The target was HU from Porphyromonas, a small bacterial DNA-binding protein. The site combined a helical face with neighboring strands and loops, presenting a hydrophobic patch bordered by charged side chains.

Target sequence: MNKTDFIAAVAEKANLTKADAQRAVNAFAEVVTEQMNAGEKIALIGFGTFSVSERAARKGINPKTKKSISIPARKVVRFKPGSTLELK

The starting binder was a helical miniprotein of 90 residues: MSRKEMKAFLKMYAKELKELLKKEKVDKKSKKLVDKFLKELEKEIKDMENASKSTITSLLKMAVDLMTNKKLSVNMRFAAMGIFFILMQA

Predicted starting complex, target first:
């Protein structure tokens, strides 16, 4: 299922036009992105929880050049499914 | 999710929107949109068992309007998103 098919399915389920469903899907992505960039945890009740985990900076060896390299700290988004997403 | 749980979570998000509206500087037009949405939502929470499909659809569209309103803070847009998601399950 691509994004277009997903939006059509949301429109059908919500009884909205495809245009309104597209606005809703895009707004969902924007709000989640903004909150994750701010380091906030999102508990979307009945669906799941989005959170940010941080992987610490470290040093490594480039296997081809054998030179020391810095591997920067980075943040990753994690999603923990809620009960409505339990498989039957 | 039970209807009892849906009502409780809708009330929680509605309360959050009300509190944010008191704390934040919101332009007159956006405040009117939020106030109208809250009024209609609270009316339907009281009689959710009898809510028509068209009434739920109207509330979903209002929630989309708030979710996409960049003049609202991200916290207000998130509360509208939470309400949207619960109503889709109704």
């Amino acid at each position: 299922m691509n994004k277009t098919d997903f939006i059509a399915a949301v429109a059908e389920k919500a009884n909205l036009t495809k245009a309104d469903a597209q606005r809703a899907v895009n707004a969902f992505a924007e709000v989640v992105t903004e909150q994750m960039n701010a380091g906030e945890k999102i508990a979307l009740i009945g669906f799941g929880t989005f959170s940010v985990s941080e992987r610490a900076a470290r040093k490594g060896i480039n296997p081809k050049t054998k030179k020391s390299i810095s591997i920067p700290a980075r943040k990753v988004v994690r999603f923990k499914p809620g009960s409505t997403l339990e498989l039957k | 999710m039970s209807r009892k749980e849906m009502k409780a979570f809708l009330k929680m998000y509605a309360k959050e929107l009300k509190e944010l509206l008191k704390k934040e500087k919101v332009d007159k037009k956006s405040k009117k949109l939020v106030d109208k949405f809250l009024k209609e939502l609270e009316k339907e929470i009281k009689d959710m068992e009898n809510a028509s499909k068209s009434t739920i659809t109207s509330l979903l569209k209002m929630a989309v309007d708030l979710m996409t309103n960049k003049k609202l803070s991200v916290n207000m847009r998130f509360a509208a998103m939470g309400i949207f998601f619960i109503l889709m399950q109704a």

All structures and effects on binding came from computer modelling, and none was measured.

The binder's helix 3 lay along the target from Ala14 to Ala27, helix 4 covered the patch around target Phe28, Val31, Leu44 and Phe47, and helix 1 met target Ile45. Mutations were all in the binder, each set made on the best design up to that point, the parent.

The first mutant combined Glu16Met, Val64Ile and Phe78Ala. Glu16 had no stable target contact, Val64 touched target Arg23 and Ala24, and Phe78 lay against target Val31 and Ile42. The calculation strongly favored this mutant, and it became the parent. Ile64 additionally reached target Leu16 and Asp20, Ala78 only grazed the surface, and Met16 stayed clear of it. Binder Met81 now reached target Ile42, and binder Tyr13 gained a hydrogen bond to the backbone of target Ala43. Better filling at 64 and less crowding at 78 were both plausible, but could not be separated.

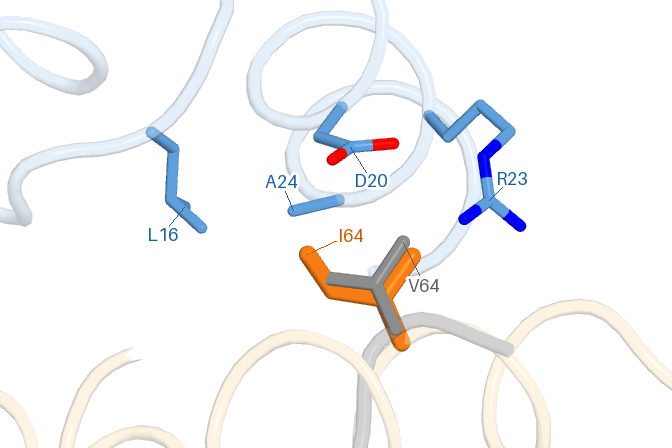
Val64Ile beside target Leu16, Asp20, Arg23 and Ala24, with the old side chain gray, the new one orange and target residues blue. The close-ups each come from a single predicted structure, whose polar contacts are dashed; the description keeps to bonds found in a majority of the models.

Tyr13Phe, Leu60Phe and Gln89Leu came next. Besides its hydrogen bond, Tyr13 rested on target Ile45, while Leu60 touched target Ala14 and Gln89 skimmed target Ile45, Gly46 and Thr84. This mutant was predicted to bind much worse. Phe13 kept the packing but had no hydroxyl for the bond, Phe60 added target Leu16, and Leu89 remained peripheral. Binder Met81 and Met88 lost target Leu44 and Ala14, respectively, so the cost may have been spread across the interface.

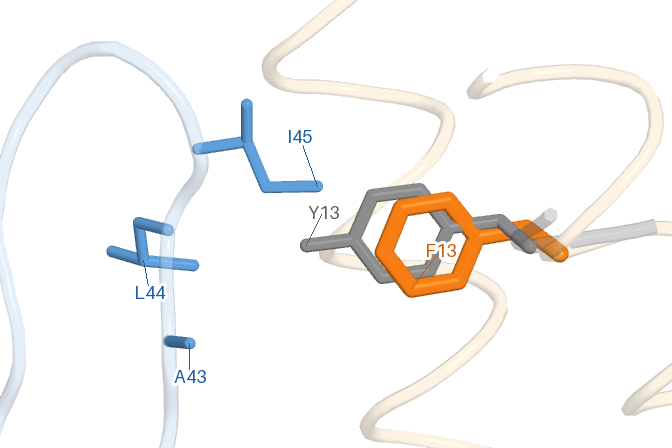
Tyr13Phe with target Ala43, Leu44 and Ile45.

Tyr13Phe was then combined with Ile64Val and Gln89Lys, altering the hydrogen-bonding tyrosine, the isoleucine amid target Leu16, Asp20, Arg23 and Ala24, and the peripheral glutamine. The calculation disfavored the set. The backbone bond vanished again, Val64 fell short of target Leu16 and Asp20, and Lys89 made only glancing contacts. Either loss could have been responsible.

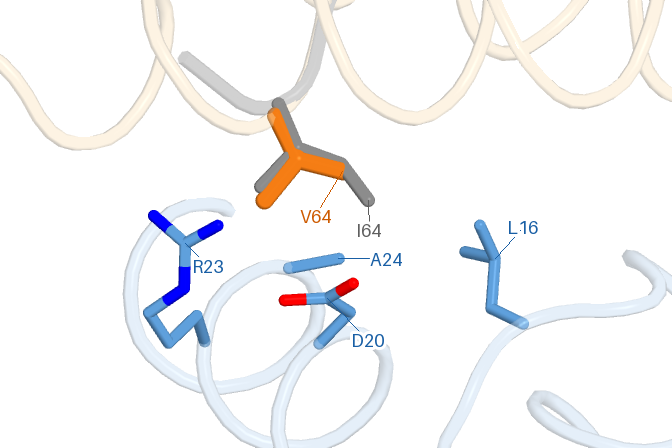
Ile64Val with target Leu16, Asp20, Arg23 and Ala24.

Arg77Leu replaced a helix 4 residue that formed a salt bridge with target Glu34. Predicted binding was far worse. Leu77 found target Val31, but the bridge was gone, binder Val74 lost Val31, and binder Thr68 lost its hydrogen bond and packing with target Arg23. A hydrophobic contact apparently could not substitute for the charge pair.

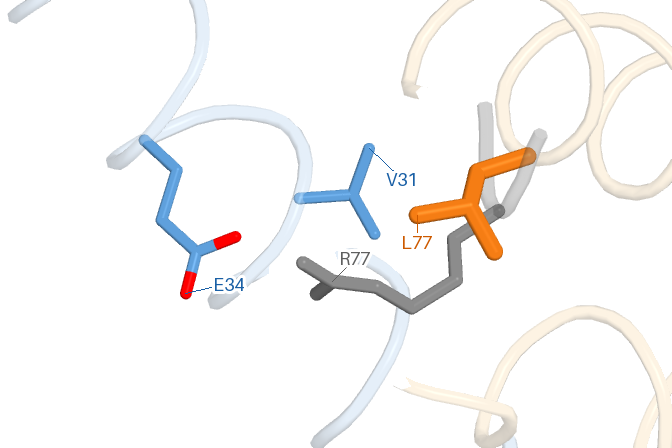
Arg77Leu with target Val31 and Glu34.

Ile64Trp put the largest side chain where isoleucine had fitted among target Leu16, Asp20, Arg23 and Ala24. It was strongly disfavored by the calculation, and the binder could no longer be placed reliably. The indole was probably too bulky for a spot so close to the target helix.

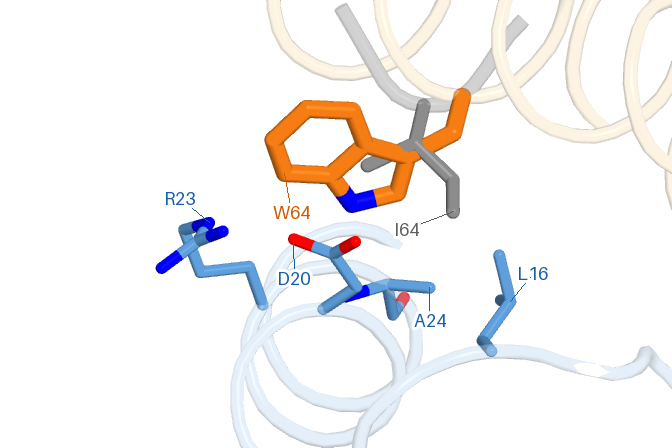
Ile64Trp with target Leu16, Asp20, Arg23 and Ala24.

Another mutant carried Thr57Leu, Phe84Val and Phe85Met. Thr57 had hydrogen-bonded to target Asn15, Phe84 had covered target Leu16 and Ala24, and Phe85 had sat against target Phe28, Leu44 and Phe47. The combination was predicted to bind worse. Leu57 could not make the bond and Val84 made no lasting contact, whereas Met85 kept the same partners. That pointed toward 57 or 84 without isolating either.

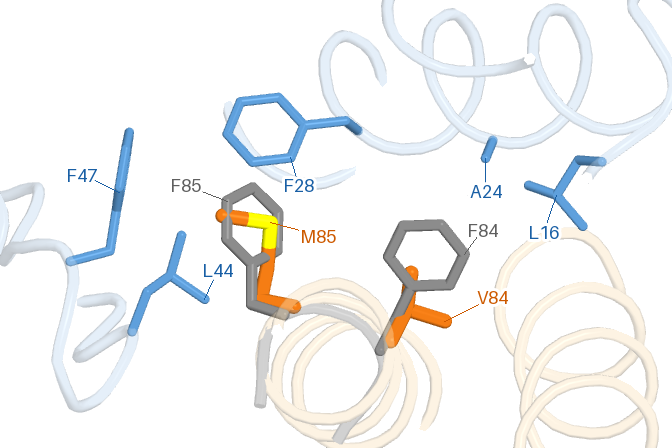
Phe85Met and Phe84Val with target Leu16, Ala24, Phe28, Leu44 and Phe47.

Met81Trp enlarged a residue nestled among target Phe28, Val31, Ile42 and Leu44. The calculation disfavored it. Trp81 gained target Phe47 but gave up Val31 and Ile42, and binder Tyr13 lost its backbone bond. Despite some new contacts elsewhere, the rigid ring seemed to suit this hollow less well than flexible methionine.

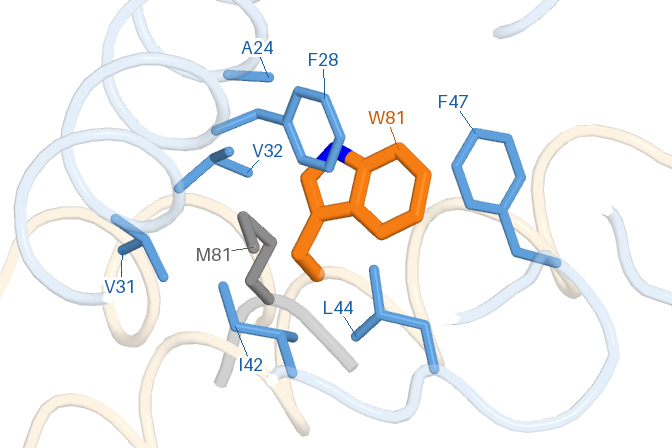
Met81Trp with target Phe28, Val31, Ile42, Leu44 and Phe47.

Phe84Asp exchanged the ring lying over target Leu16 and Ala24 for a carboxylate, and the mutant was predicted to bind worse. Asp84 merely brushed Ala24, while binder Thr68, Met81 and Met88 each lost packing. Since valine had also lost contact here, the position probably needed reach as well as hydrophobicity.

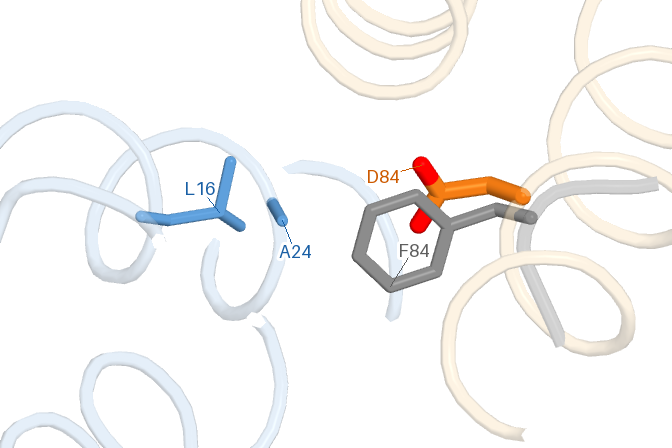
Phe84Asp with target Leu16 and Ala24.

Lys70Arg changed a loop residue paired with target Glu30. The calculation was essentially indifferent, and the parent was kept. Arg70 formed the same salt bridge, suggesting that either positive side chain would serve.

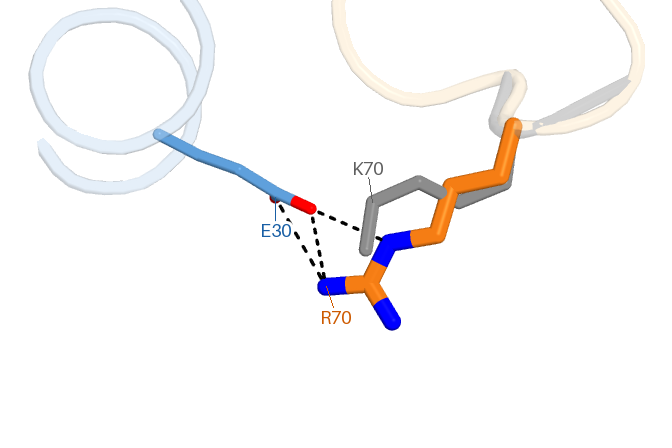
Lys70Arg with target Glu30.

Phe9Tyr, Met81Phe and Met88Phe were made together. Phe9 had touched target Ile45, Met81 had filled its hydrophobic hollow, and Met88 had touched target Ala14. This mutant was predicted to bind far worse. Tyr9 kept its contact and Phe88 added target Lys13, but Phe81 lost target Val31 and Ile42. The resemblance to tryptophan made the ring at 81 a suspect, though not the only one.

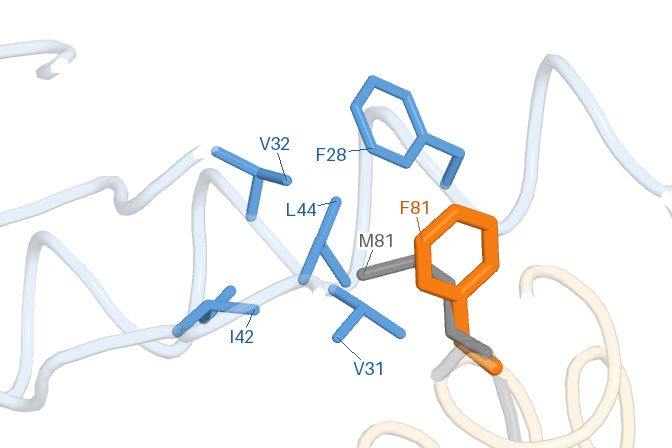
Met81Phe with target Phe28, Val31, Ile42 and Leu44.

Leu60Ile, Ile64Ala and Phe85Gln altered the residues facing target Ala14, the target surface from Leu16 to Ala24, and target Phe28, Leu44 and Phe47, respectively. The calculation heavily disfavored the result. Ile60 added target Leu16, but Ala64 only grazed Ala24. Gln85 kept Leu44 and hydrogen-bonded to the backbone of target Ile45, while losing both aromatic partners. The new bond probably could not repay so much lost hydrophobic packing.

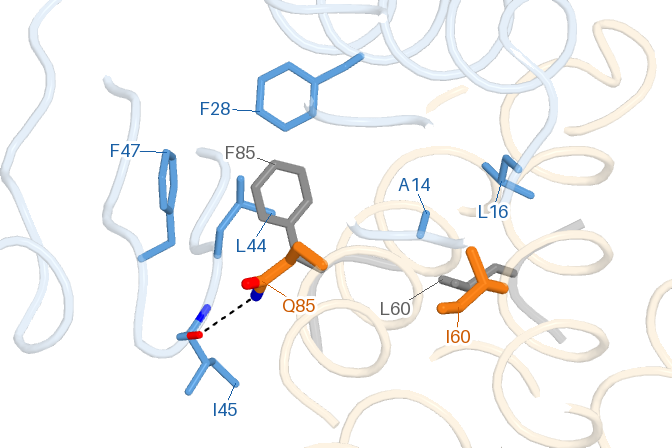
Phe85Gln and Leu60Ile with target Ala14, Leu16, Phe28, Leu44, Ile45 and Phe47.

Ala78Met lengthened a side chain that scarcely reached target Val31 and Gln35. Predicted binding was worse, even though Met78 engaged both, along with target Ile42. Binder Val74 lost Val31, hinting that bulk at 78 disturbed its neighbors' fit. More contact did not make a better design.

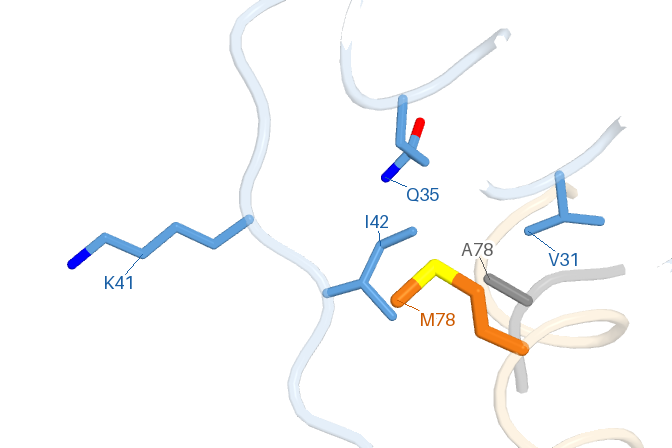
Ala78Met with target Val31, Gln35, Lys41 and Ile42.

Phe9Glu, Lys70Leu and Asn75Lys replaced the ring on target Ile45, the salt bridge partner of target Glu30 and a hydrogen bond partner of target Gln35. The mutant was disfavored by the calculation. Glu9 still touched Ile45, but Leu70 made no persistent contact and Lys75 only brushed target Glu40. Losing two polar links was a likely cost, as was placing a charge against isoleucine.

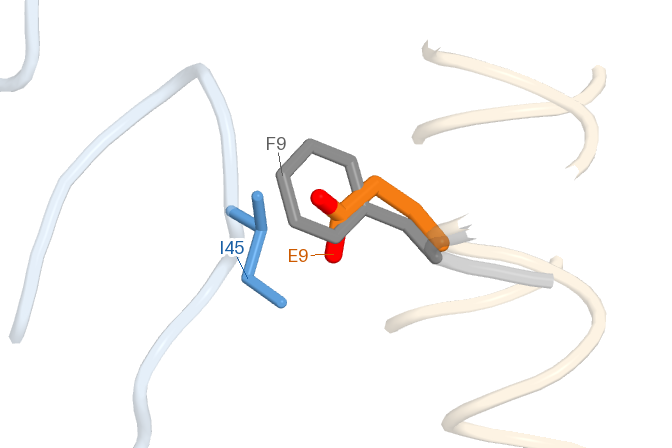
Phe9Glu with target Ile45.

Phe9Tyr and Met12Gln, both at residues resting on target Ile45, were joined by Ile64Phe at the contact with target Leu16, Asp20, Arg23 and Ala24. This set was predicted to bind much worse. The modelled placement was too uncertain to assign contacts, as with Trp64, which cast suspicion on the ring at 64 without clearing the other mutations.

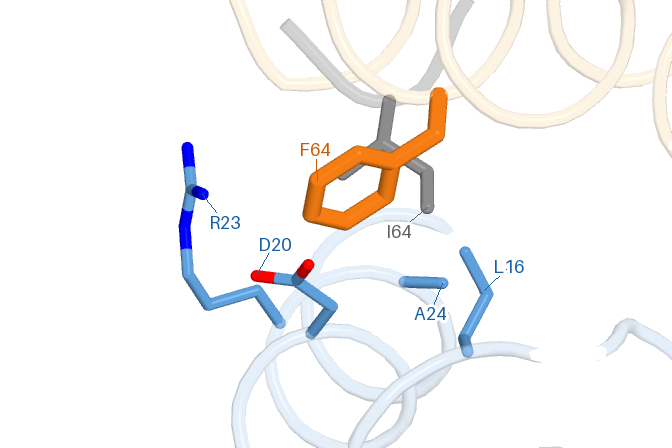
Ile64Phe with target Leu16, Asp20, Arg23 and Ala24.

Phe9Tyr alone added a hydroxyl to the ring against target Ile45. Predicted binding was about unchanged, and the parent stayed. Tyr9 preserved the contact, so the earlier mutants containing it had probably suffered from their other mutations.

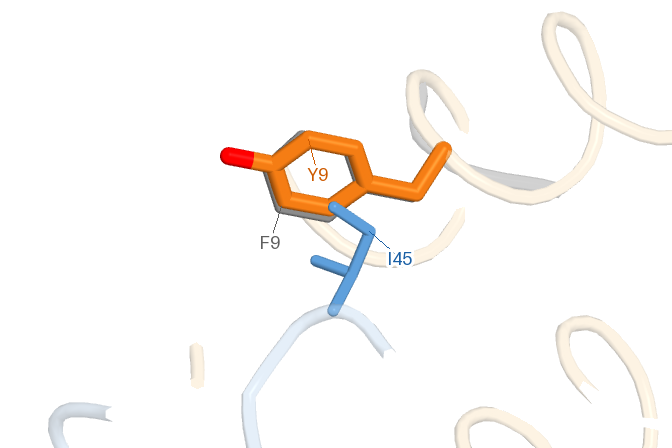
Phe9Tyr with target Ile45.

Arg77Ser put a small polar residue in place of the arginine bridging to target Glu34. The calculation disfavored it. Ser77 just skimmed target Val31, and binder Thr68 and Val74 lost the same contacts as with Leu77. Two quite different replacements thus implicated the arginine in seating the binder.

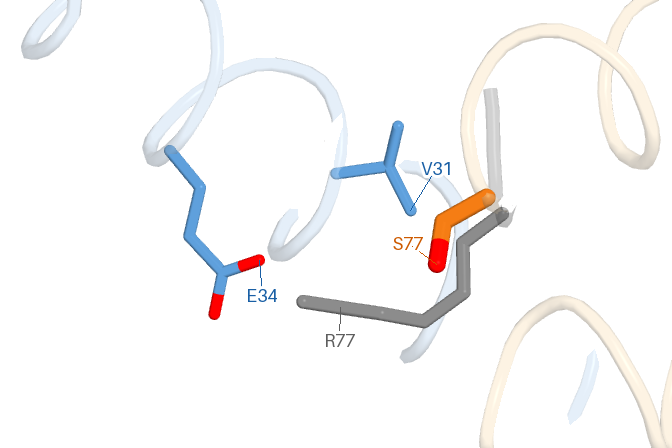
Arg77Ser with target Val31 and Glu34.

Phe85Leu trimmed the side chain set against target Phe28, Leu44 and Phe47. This mutant was predicted to bind better and became the parent. Leu85 kept all three partners, so the contacts did not explain the gain, although a smaller hydrophobe may have fitted more comfortably.

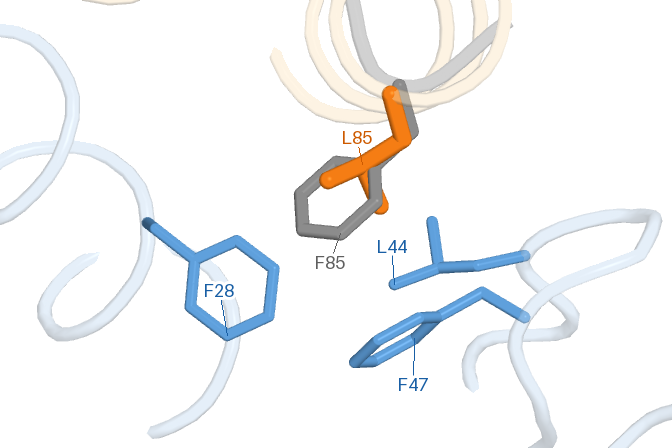
Phe85Leu with target Phe28, Leu44 and Phe47.

Ala78Phe, Met81Phe and Gln89Asn were made on that parent, in which Ala78 grazed target Val31 and Leu44, Met81 lay against both and target Phe28, and Gln89 brushed target Thr84. The calculation strongly disfavored them. Phe78 met target Ile42, Ala43 and Leu44, Phe81 lost Val31, and Asn89 had no stable contact. Two rings a helical turn apart may have crowded the patch, consistent with the earlier enlargements at each position.

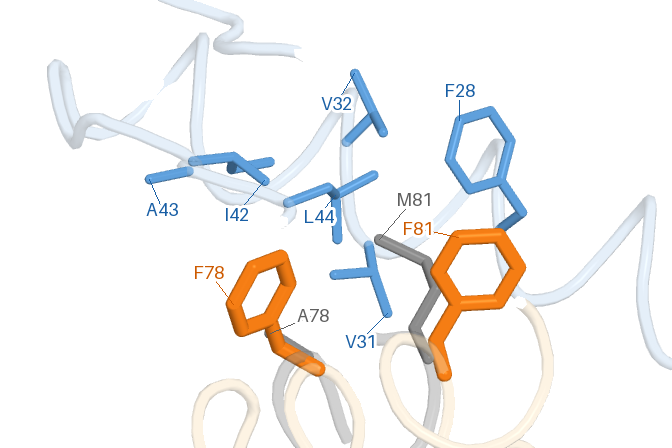
Met81Phe and Ala78Phe with target Phe28, Val31, Ile42, Ala43 and Leu44.

The best design overall carried Glu16Met, Val64Ile, Phe78Ala and Phe85Leu. It had a confidently modelled interface and was predicted to bind far better than the start.

Final sequence: MSRKEMKAFLKMYAKMLKELLKKEKVDKKSKKLVDKFLKELEKEIKDMENASKSTITSLLKMAIDLMTNKKLSVNMRAAAMGIFLILMQA

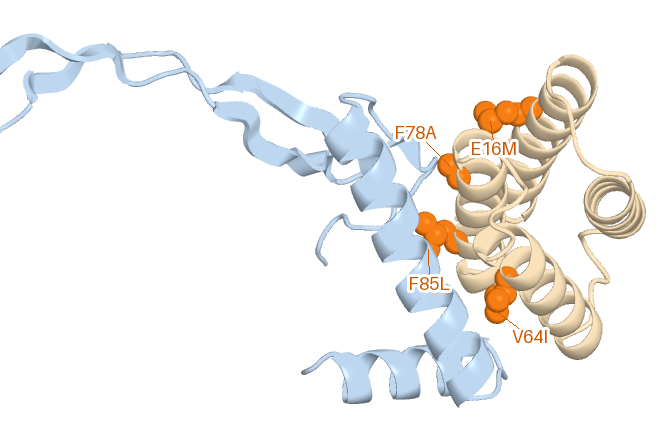
The final complex, with the target pale blue, the binder pale orange and side chains that differ from the start as orange spheres.

For this target, the predictions favored moderately sized hydrophobic side chains at the center of the interface: isoleucine at binder position 64 against target Leu16 and Ala24, methionine at 81 against target Phe28, Val31 and Leu44, and leucine at 85 against target Phe28, Leu44 and Phe47. They preferred a small residue at 78 and the long hydrophobic reach of phenylalanine at 84, and accepted phenylalanine or tyrosine at 9 against target Ile45.

Around the rim they favored arginine at 77 for target Glu34. Lysine or arginine at 70 for target Glu30, and tyrosine at 13 for the target backbone at Ala43, also looked worth keeping, though those bonds were removed only alongside other mutations. The things to avoid, on these predictions, were aromatic rings at 64 and 81, bulk at 78, short or polar residues in place of the central hydrophobes, and trading a salt bridge for extra packing.